A nanobody against 6-carboxy-5,6,7,8-tetrahydropterin synthase

A helical glutamine, approached by all three binding loops of a nanobody, marks the middle of this site on 6-carboxy-5,6,7,8-tetrahydropterin synthase from Candidatus Thioglobus sp.

The target sequence: MFVLKIVTDFASAHSLRDYPGDCARLHGHNWTVEMLVESEVLNDVGIAIDFREIKKQTKAVAKRLDHQYLNDIAPFDKLNPTAENIAKYFYEEVGQLINNQDVRVREVIIWETSRASVSYSQGKS

The starting nanobody, of 114 residues: QVQLVESGGGLVQAEGSLRLSCLVSGDVFNIQGMGWYRQAPGKQREFVARISAYDYIEYADSVRGRFTISKDNSKKTLYLQMGSLQPEDTAVYYCRLNSRGEYWGQGTQVTVSS

Backbone model:
């Protein structure tokens, strides 16, 4: 099993609906996205998937959120823009772009700050 | 197992319309998205339209404003409404579903005569 990782970022603001603390007010983060992709198969040159392809597709999804107030844009106009939901969003959206019979998104890690992150992956059971 | 069955292709005159359908059958879990691709003779398969699990919709620039993708989850069907068809839209159109893997339909031929 090969696991490839790229790291990118975006900047956005959000408010947590129904949260009993300061995060209920408008505030921003420089979000870090770690995209982990897995494969058991290599091509003729010994590559599972080009890092540039993972980065390109992850950045395309990040661009939808970059320099935005998340609460105003779908799906976060209805779904609370928590780090958990953002991690799942990247997992599903990048997966649609790169997943195939050999390659799939394994895990997404969203850092809200340099000291706090959420990981999303699907269980094996 | 998952199967995708496309229908609605055919011969149409320029400026005409067609509606393609893609019926999804079998046990499908955690659909991440669905889309349409096309391949003209002598060309590589190209992206046409897709709709994600979060209903994010993208179109190729060449079809924006003329084609509309939609889905009906209760019927497990993906649609492509194609309007203002031109001869360059002639291709085999393929349905794609992304779930725990990638699935393709057999393709349906669309031919636009001038």
């Amino acid at each position: 099993m090969f696991v490839l990782k790229i790291v990118t970022d975006f900047a956005s603001a959000h408010s947590l609906r129904d949260y009993p603390g300061d995060c209920a007010r408008l505030h921003g983060h420089n979000w870090t996205v770690e995209m982990l992709v897995e494969s058991e198969v290599l091509n003729d040159v010994g590559i599972a998937i080009d890092f540039r392809e993972i980065k390109k597709q992850t950045k395309a999804v990040a661009k939808r959120l970059d320099h935005q107030y998340l609460n105003d844009i779908a799906p976060f106009d209805k779904l609370n823009p928590t780090a958990e939901n953002i991690a799942k969003y990247f997992y599903e959206e990048v997966g649609q772009l790169i997943n195939n019979q050999d390659v799939r998104v394994r895990e997404v890690i969203i850092w809200e700050t340099s000291r706090a992150s959420v990981s999303y992956s699907q269980g094996k059971s | 197992q998952v199967q995708l069955v496309e229908s609605g292709g055919g011969l149409v005159q320029a400026e005409g319309s067609l509606r393609l359908s893609c019926l999804v059958s079998g046990d499908v879990f955690n659909i991440q998205g669905m889309g349409w691709y096309r391949q003209a003779p002598g060309k590589q398969r190209e992206f046409v339209a897709r709709i994600s699990a979060y209903d994010y919709i993208e179109y190729a620039d060449s079809v924006r404003g003329r084609f509309t993708i939609s889905k009906d989850n209760s019927k497990k069907t993906l649609y492509l409404q194609m309007g203002s068809l031109q001869p360059e839209d002639t291709a085999v159109y393929y349905c794609r579903l992304n779930s725990r893997g990638e699935y393709w339909g057999q393709g349906t031929q669309v031919t636009v005569s001038s």

All structures and outcomes here come from computation, and none from experiment. Numbering runs sequentially along each chain, without an antibody scheme. Each trial alters the parent, the best design so far. Swapped residues are always the nanobody's, and the partners they touch are the target's.

Trial 1 swaps glutamine 32 and methionine 34 to asparagine in CDR1, with arginine 50 to asparagine and serine 52 to leucine in CDR2. Gln32 lies against target Gly95 and Gln96, the central glutamine, and hydrogen-bonds to Asn99. Met34 grazes Gln96, Arg50 rests on Leu97, and Ser52 hydrogen-bonds to Glu93. Predicted affinity falls sharply, with no reliable placement of the nanobody to show which swap is responsible.

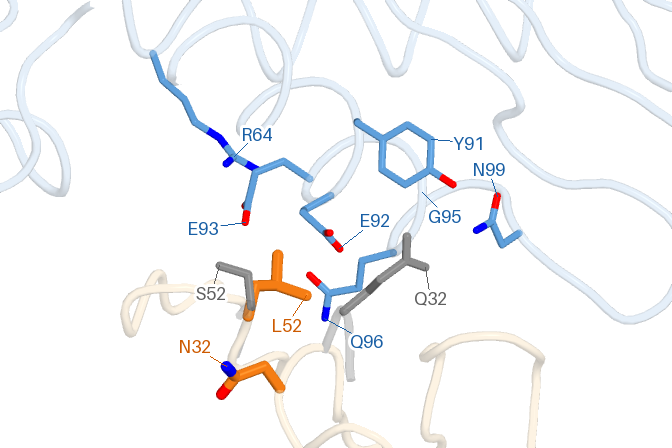
Glutamine 32 to asparagine and serine 52 to leucine on the parent's pose, old side chains gray and new orange, with target Glu93, Gln96 and Asn99 in blue. In every panel, a dashed line is a polar contact in that particular model; only those that persist from model to model count as bonds in the text.

Trial 2 changes only arginine 50 to glutamate, at the contact with target Leu97. The variant is predicted to bind far worse and cannot be placed with confidence. Arginine's long side chain may cover the leucine in a way glutamate cannot, and the reversed charge may also matter.

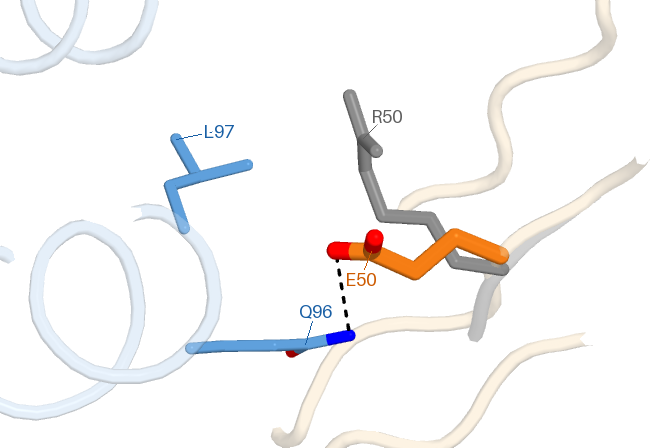
Arginine 50 to glutamate, beside target Gln96 and Leu97.

Trial 3 combines glutamine 32 to alanine, glycine 33 and isoleucine 51 to proline, and serine 99 to aspartate in CDR3. Gln32 sits on the target helix, Gly33 and Ile51 brush Gln96, and Ser99 brushes Asn99. Predicted affinity drops steeply, leaving no trustworthy complex. Proline restricts the backbone and lacks an amide hydrogen, so the loops may be distorted.

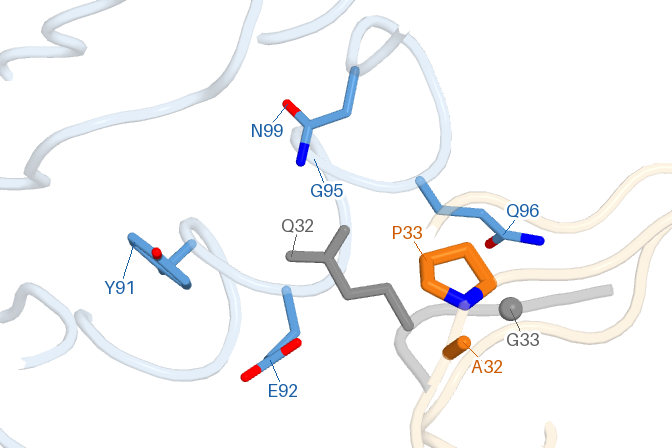
Glutamine 32 to alanine and glycine 33 to proline, overlaid on the parent's pose near target Gly95 and Gln96.

Trial 4 takes tyrosine 54 to leucine. This CDR2 ring lies against target Pro75, Tyr89, Glu92 and Glu93. The design is predicted to bind much worse, and its position becomes uncertain. A hydrophobic side chain is apparently not enough for this patch.

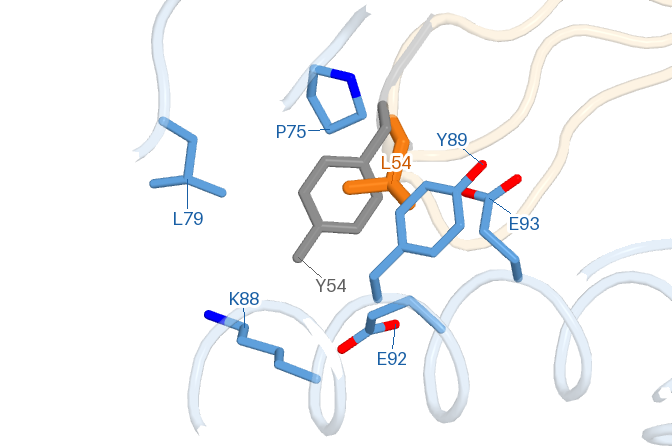
Tyrosine 54 to leucine, overlaid on the parent's pose near target Pro75, Tyr89 and Glu92.

Trial 5 swaps asparagine 30 to serine, arginine 50 to isoleucine, tyrosine 54 to asparagine and serine 99 to tyrosine. Asn30 and Ser99 only skim target Gln122 and Asn99 respectively, while Arg50 covers Leu97 and Tyr54 the Tyr89 patch. Predicted affinity falls a long way, and no dependable arrangement emerges. Losing Arg50 and Tyr54 is a likely cause, given their single swaps.

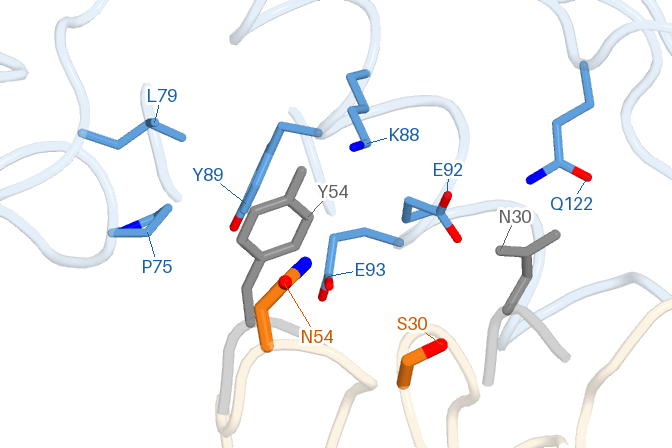
Tyrosine 54 to asparagine and asparagine 30 to serine, overlaid on the parent's pose with target Tyr89 and Gln122.

Trial 6 swaps asparagine 30 to serine, glutamine 32 to phenylalanine, arginine 96 to lysine and glycine 101 to arginine. Asn30 skims target Gln122, Gln32 meets Gly95, Gln96 and Asn99, Arg96 hydrogen-bonds to the backbone of Gln96 and Asn99, and Gly101 has no lasting partner. Predicted affinity rises, and all four swaps enter the parent.

Phe32 spreads across target Tyr91, Glu92, Gly95, Gln96 and Gln122, and Ser30 hydrogen-bonds to Gln122. Lys96 makes no stable contact, and Arg101 only grazes Asn100 and Gln101. Elsewhere, binder Tyr54 gains a hydrogen bond to target Glu92, while binder Ser99 gains one to target Asn99 as binder Asn98 loses its own. Glycine leaves a hollow on a helix, so Gly95 plausibly welcomes a flat ring, although this trial cannot divide the credit.

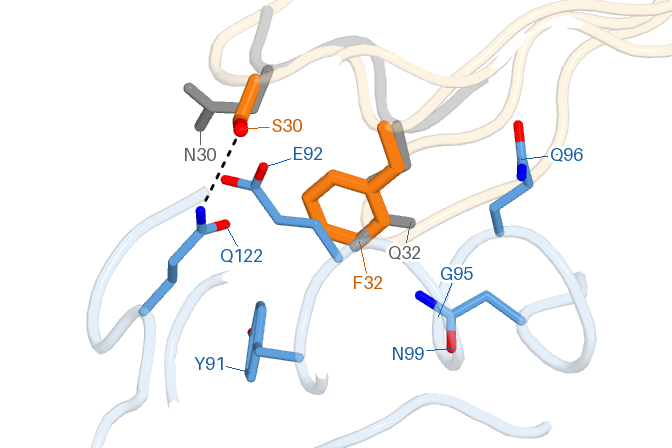
Glutamine 32 to phenylalanine and asparagine 30 to serine, with target Tyr91, Gly95 and Gln122.

Trial 7 changes phenylalanine 29 to serine, where the CDR1 ring leans on target Gln122 and Ser125. The variant is predicted to bind better and becomes the parent. Ser29 has no persistent partner, and binder Arg100 stops packing against target Arg104, so the contacts do not explain the gain.

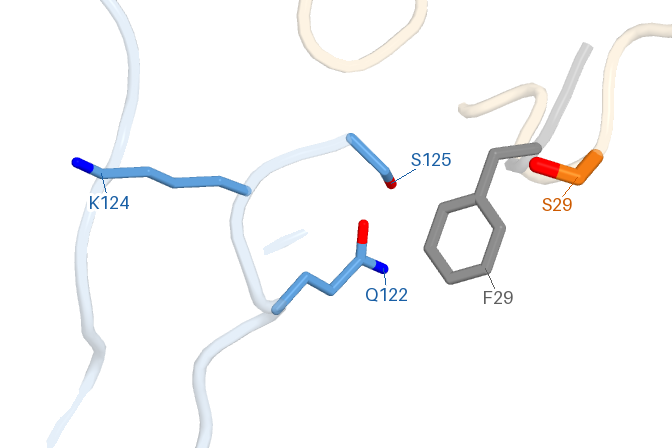
Phenylalanine 29 to serine, near target Gln122, Lys124 and Ser125.

Trial 8 joins phenylalanine 32 to arginine, glycine 33 to aspartate, tyrosine 54 to phenylalanine and tyrosine 56 to tryptophan. Phe32, Gly33 and Tyr54 line the target's central helix, and Tyr56 rests against Arg64. There is a large fall in predicted affinity, with no credible bound position. New charges against the helix may be responsible, but the aromatic swaps cannot be judged separately.

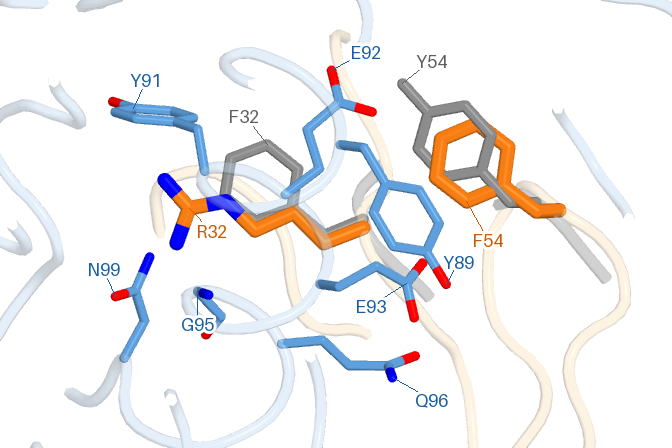
Tyrosine 54 to phenylalanine and phenylalanine 32 to arginine, overlaid on the parent's pose near target Tyr89, Glu92 and Gly95.

Trial 9 swaps phenylalanine 32 to asparagine alone, over target Gly95. Predicted affinity falls. Asn32 still touches Glu92, Gly95 and Gln96 and hydrogen-bonds to the Glu92 backbone, but it misses Tyr91 and Gln122. Binder Tyr54 also loses its bond to Glu92, though binder Met34 gains a backbone bond to Gln96. The ring's broad coverage seems worth more than these new polar contacts.

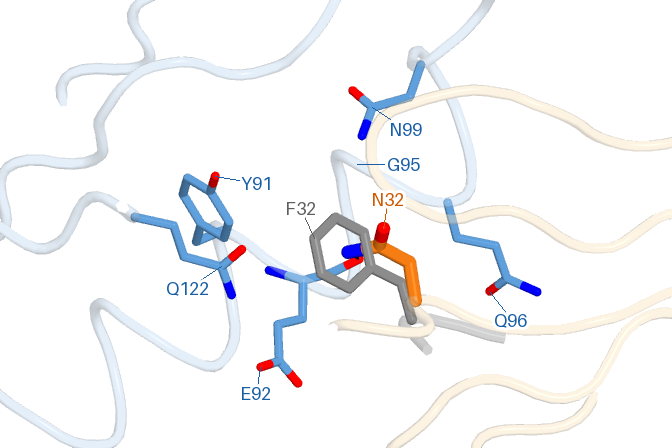
Phenylalanine 32 to asparagine, with target Tyr91, Glu92, Gly95 and Gln122.

Trial 10 takes tyrosine 54 to glutamine. In this parent the tyrosine both covers its patch and hydrogen-bonds to target Glu92. The design is predicted to bind far worse. Gln54 keeps Pro75, Tyr89 and Glu93 but loses Glu92. Together with the leucine result, this suggests that the position needs tyrosine's ring and reach, perhaps with its hydroxyl.

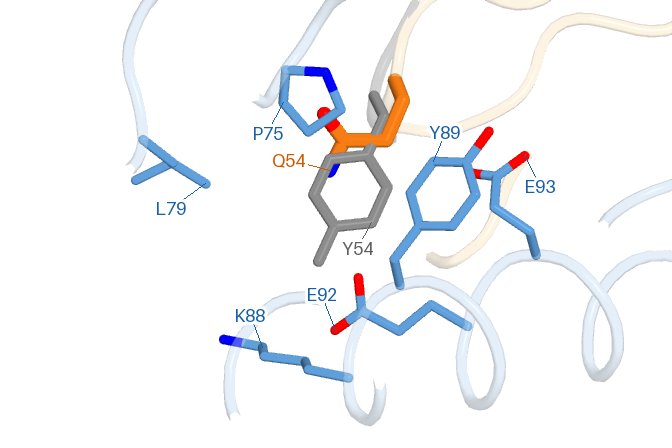
Tyrosine 54 to glutamine, with target Pro75, Tyr89, Glu92 and Glu93.

Trial 11 converts both phenylalanine 32 and asparagine 98 to aspartate. Phe32 covers the target around Gly95, and Asn98 in CDR3 lies against Gln96. Predicted affinity falls heavily. Asp98 keeps that contact, but Asp32 hardly reaches the helix, and binder Ser30 and Ser99 lose their hydrogen bonds. A carboxylate is costly to strip of water and may be repelled by target Glu92.

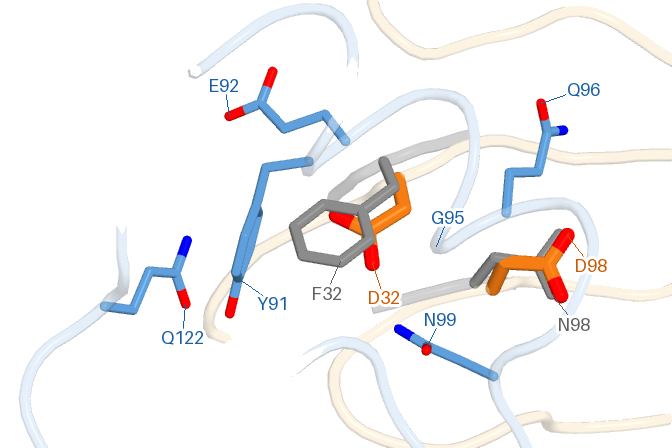
Phenylalanine 32 and asparagine 98 to aspartate, near target Glu92, Gly95 and Gln96.

Trial 12 swaps serine 99 to asparagine and glutamate 102 to aspartate in CDR3. Ser99 bonds through its backbone to target Asn99, and Glu102 lies against Asn100. Predicted affinity rises, and both swaps are carried forward. Binder Asn99 keeps the backbone bond, while Asp102 stays on target Asn100 and adds side-chain and backbone hydrogen bonds to Gln101.

The neighbouring nanobody residues also engage: Asn98 bonds to the backbone of target Asn99, Arg100 settles against Arg104, and Arg101 bonds to Gln101. The shorter acid may let CDR3 fit this target loop more closely, though either swap could contribute.

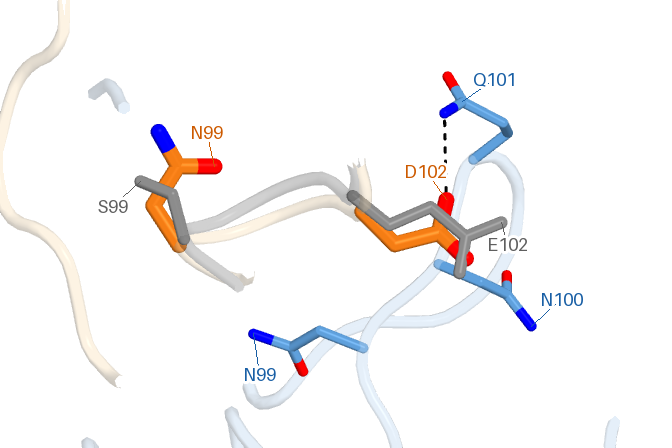
Glutamate 102 to aspartate and serine 99 to asparagine, with target Asn99, Asn100 and Gln101.

Trial 13 returns lysine 96 to arginine and aspartate 102 to glutamate. Lys96 has no regular partner, whereas Asp102 holds target Asn100 and Gln101. The variant is predicted to bind worse. Arg96 recovers its bonds to the backbone of target Gln96 and Asn99, but Glu102 lacks the side-chain bond to Gln101. That loss may outweigh the gain, or the arginine may carry a cost of its own.

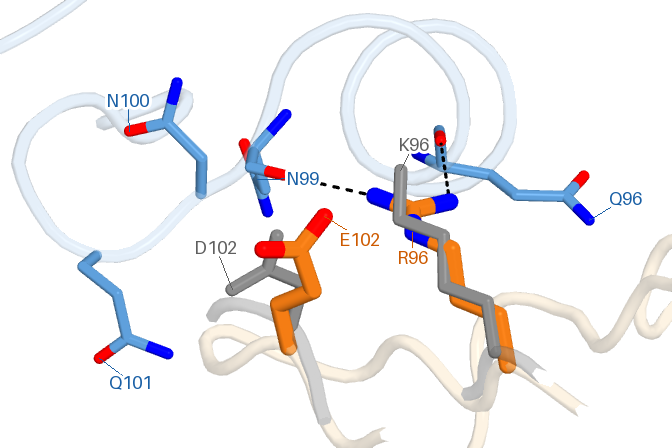
Aspartate 102 to glutamate and lysine 96 to arginine, with target Gln96, Asn99 and Gln101.

Trial 14 changes alanine 53 and asparagine 98 to arginine. Ala53 just brushes target Glu93, and Asn98 touches Gln96 and bonds to the backbone of target Asn99. Predicted affinity falls sharply, even though Arg53 forms a salt bridge with Glu92 and Arg98 bonds to the target backbone. Binder Ser30, Ile51 and Arg100 all lose hydrogen bonds, suggesting that the long side chains make local contacts at the expense of the wider fit.

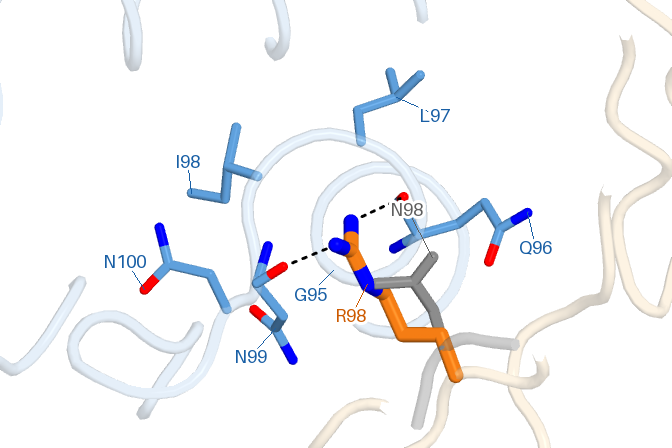
Asparagine 98 to arginine, beside target Gln96 and Asn99.

Trial 15 swaps arginine 50 to glutamine, at the contact with target Leu97. Much weaker binding is predicted. Gln50 hydrogen-bonds to Gln96 but leaves Leu97, and binder Ile51 loses its backbone bond to Gln96. Since a neutral replacement fares badly too, glutamate's negative charge is probably not the whole explanation for trial 2. Arginine's length or positive charge seems to matter.

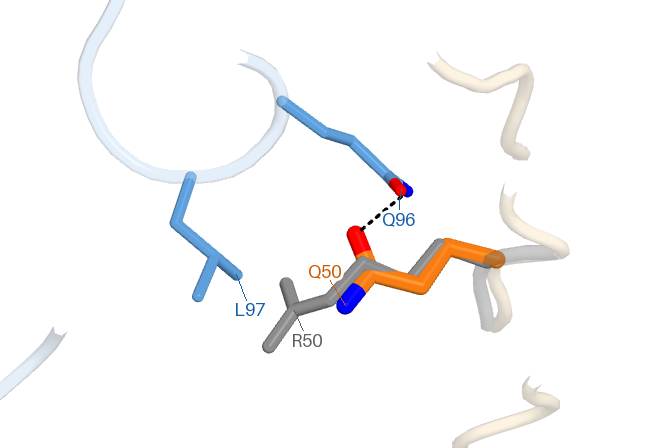
Arginine 50 to glutamine, beside target Gln96 and Leu97.

Trial 16 combines serine 52 to arginine, asparagine 98 to lysine, asparagine 99 to leucine and aspartate 102 to tyrosine. Ser52 hydrogen-bonds to target Glu93, both asparagines to target Asn99, and Asp102 to Gln101. Predicted affinity plunges, and the modelled complex is too uncertain to read. Larger side chains probably crowd these close polar contacts.

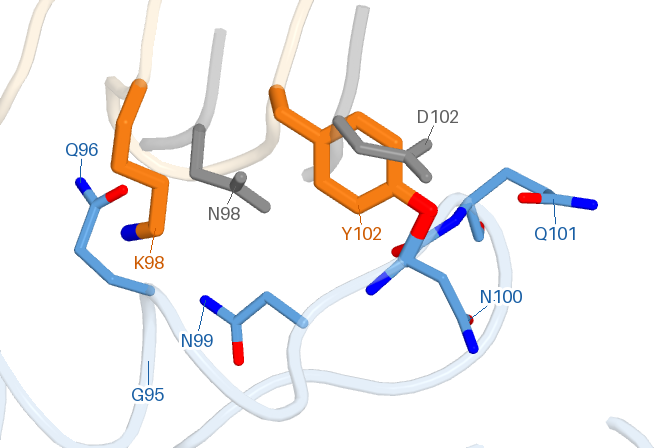
Aspartate 102 to tyrosine and asparagine 98 to lysine, near target Gln96, Asn100 and Gln101.

Trial 17 swaps glycine 33 to asparagine, isoleucine 51 to phenylalanine, and both serine 52 and arginine 101 to lysine. Gly33 grazes target Gln96, the Ile51 backbone bonds to it, Ser52 bonds to Glu93, and Arg101 to Gln101. The design is predicted to bind far worse, with no convincing placement. Added bulk around Gln96 is one possible cause.

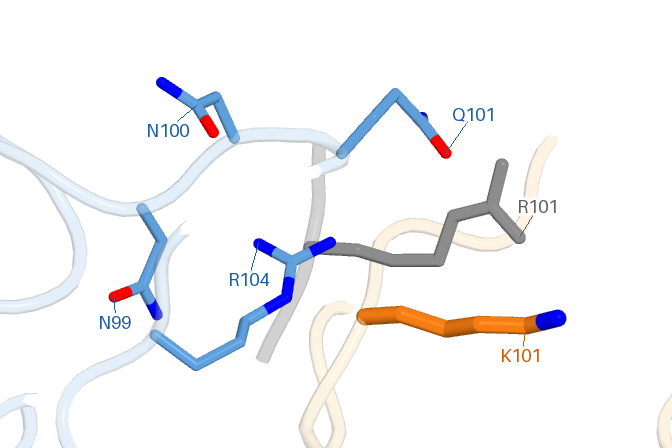
Arginine 101 to lysine, near target Asn100, Gln101 and Arg104.

Trial 18 pairs phenylalanine 32 to asparagine with glycine 33 to tryptophan, where Phe32 covers target Gly95 and Gly33 skims Gln96. Predicted affinity falls steeply, and the binding geometry is unresolved. Asn32 alone costs less in trial 9, on an earlier parent, which hints that position 33 has little room for tryptophan.

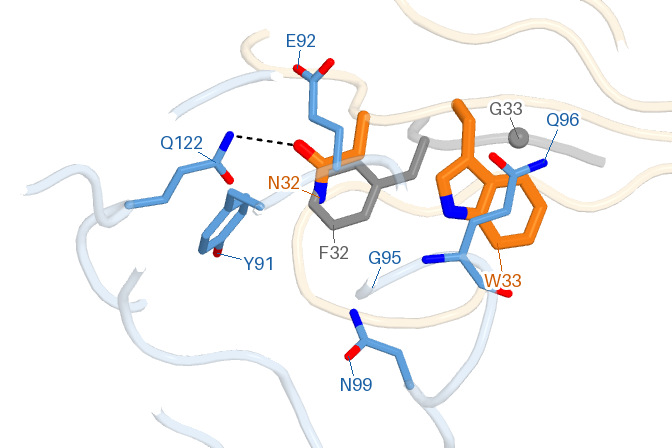
Phenylalanine 32 to asparagine and glycine 33 to tryptophan, with target Tyr91, Gly95 and Gln96.

Trial 19 changes tyrosine 56 to leucine and aspartate 102 to glutamate. Tyr56 leans on target Arg64, and Asp102 holds Asn100 and Gln101. The variant is predicted to bind worse. Leu56 moves to target Ala74 and Tyr89, Glu102 loses the side-chain bond to Gln101, and binder Ile51 and Arg101 lose hydrogen bonds too. The longer acid may again fit poorly, but its effect is not isolated.

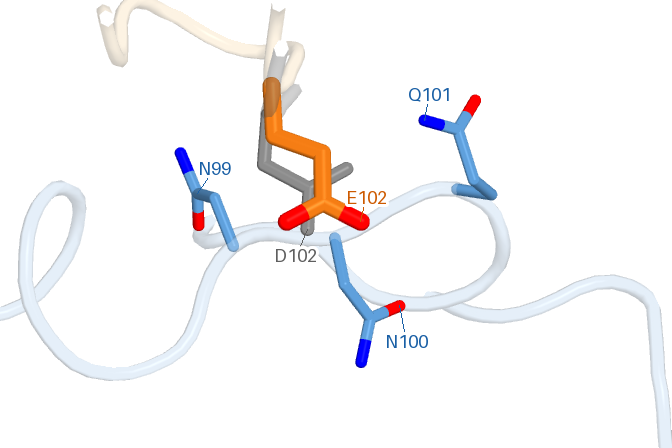
Aspartate 102 to glutamate, with target Asn99, Asn100 and Gln101.

The best design overall comes from trial 12 and is predicted to bind far better than the start, with a confidently modelled interface. Its new residues are Ser29, Ser30, Phe32, Lys96, Asn99, Arg101 and Asp102.

Its sequence: QVQLVESGGGLVQAEGSLRLSCLVSGDVSSIFGMGWYRQAPGKQREFVARISAYDYIEYADSVRGRFTISKDNSKKTLYLQMGSLQPEDTAVYYCKLNNRRDYWGQGTQVTVSS

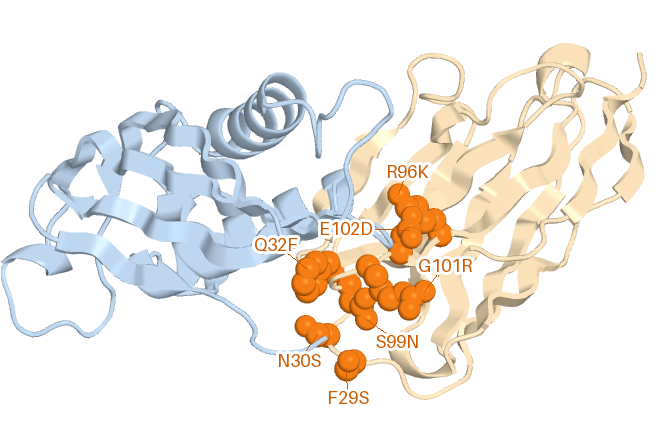
The final complex, with the target pale blue, the nanobody pale orange and side chains that differ from the start as orange spheres.

The predictions favor a binder that lays aromatic rings along the target's central helix: phenylalanine at 32 over Gly95 and Tyr91, and tyrosine at 54 against Pro75, Tyr89 and Glu92. They also favor arginine at 50 against Leu97 and, for unclear reasons, serine over phenylalanine at 29. Single swaps support each of these choices.

The remaining preferences rest on combined swaps and modelled contacts. Short polar side chains suit binder positions 30, 52, 98 and 102, which bond to target Gln122, Glu93, Asn99 and Gln101 respectively. At the edges, salt bridges join binder Glu58 to target Arg64 and binder Arg100 to target Glu38, though no swap tests either. The predictions discourage replacing the rings with polar or charged groups, putting bulk or proline near target Gln96, and adding a local bond at the cost of the surrounding fit.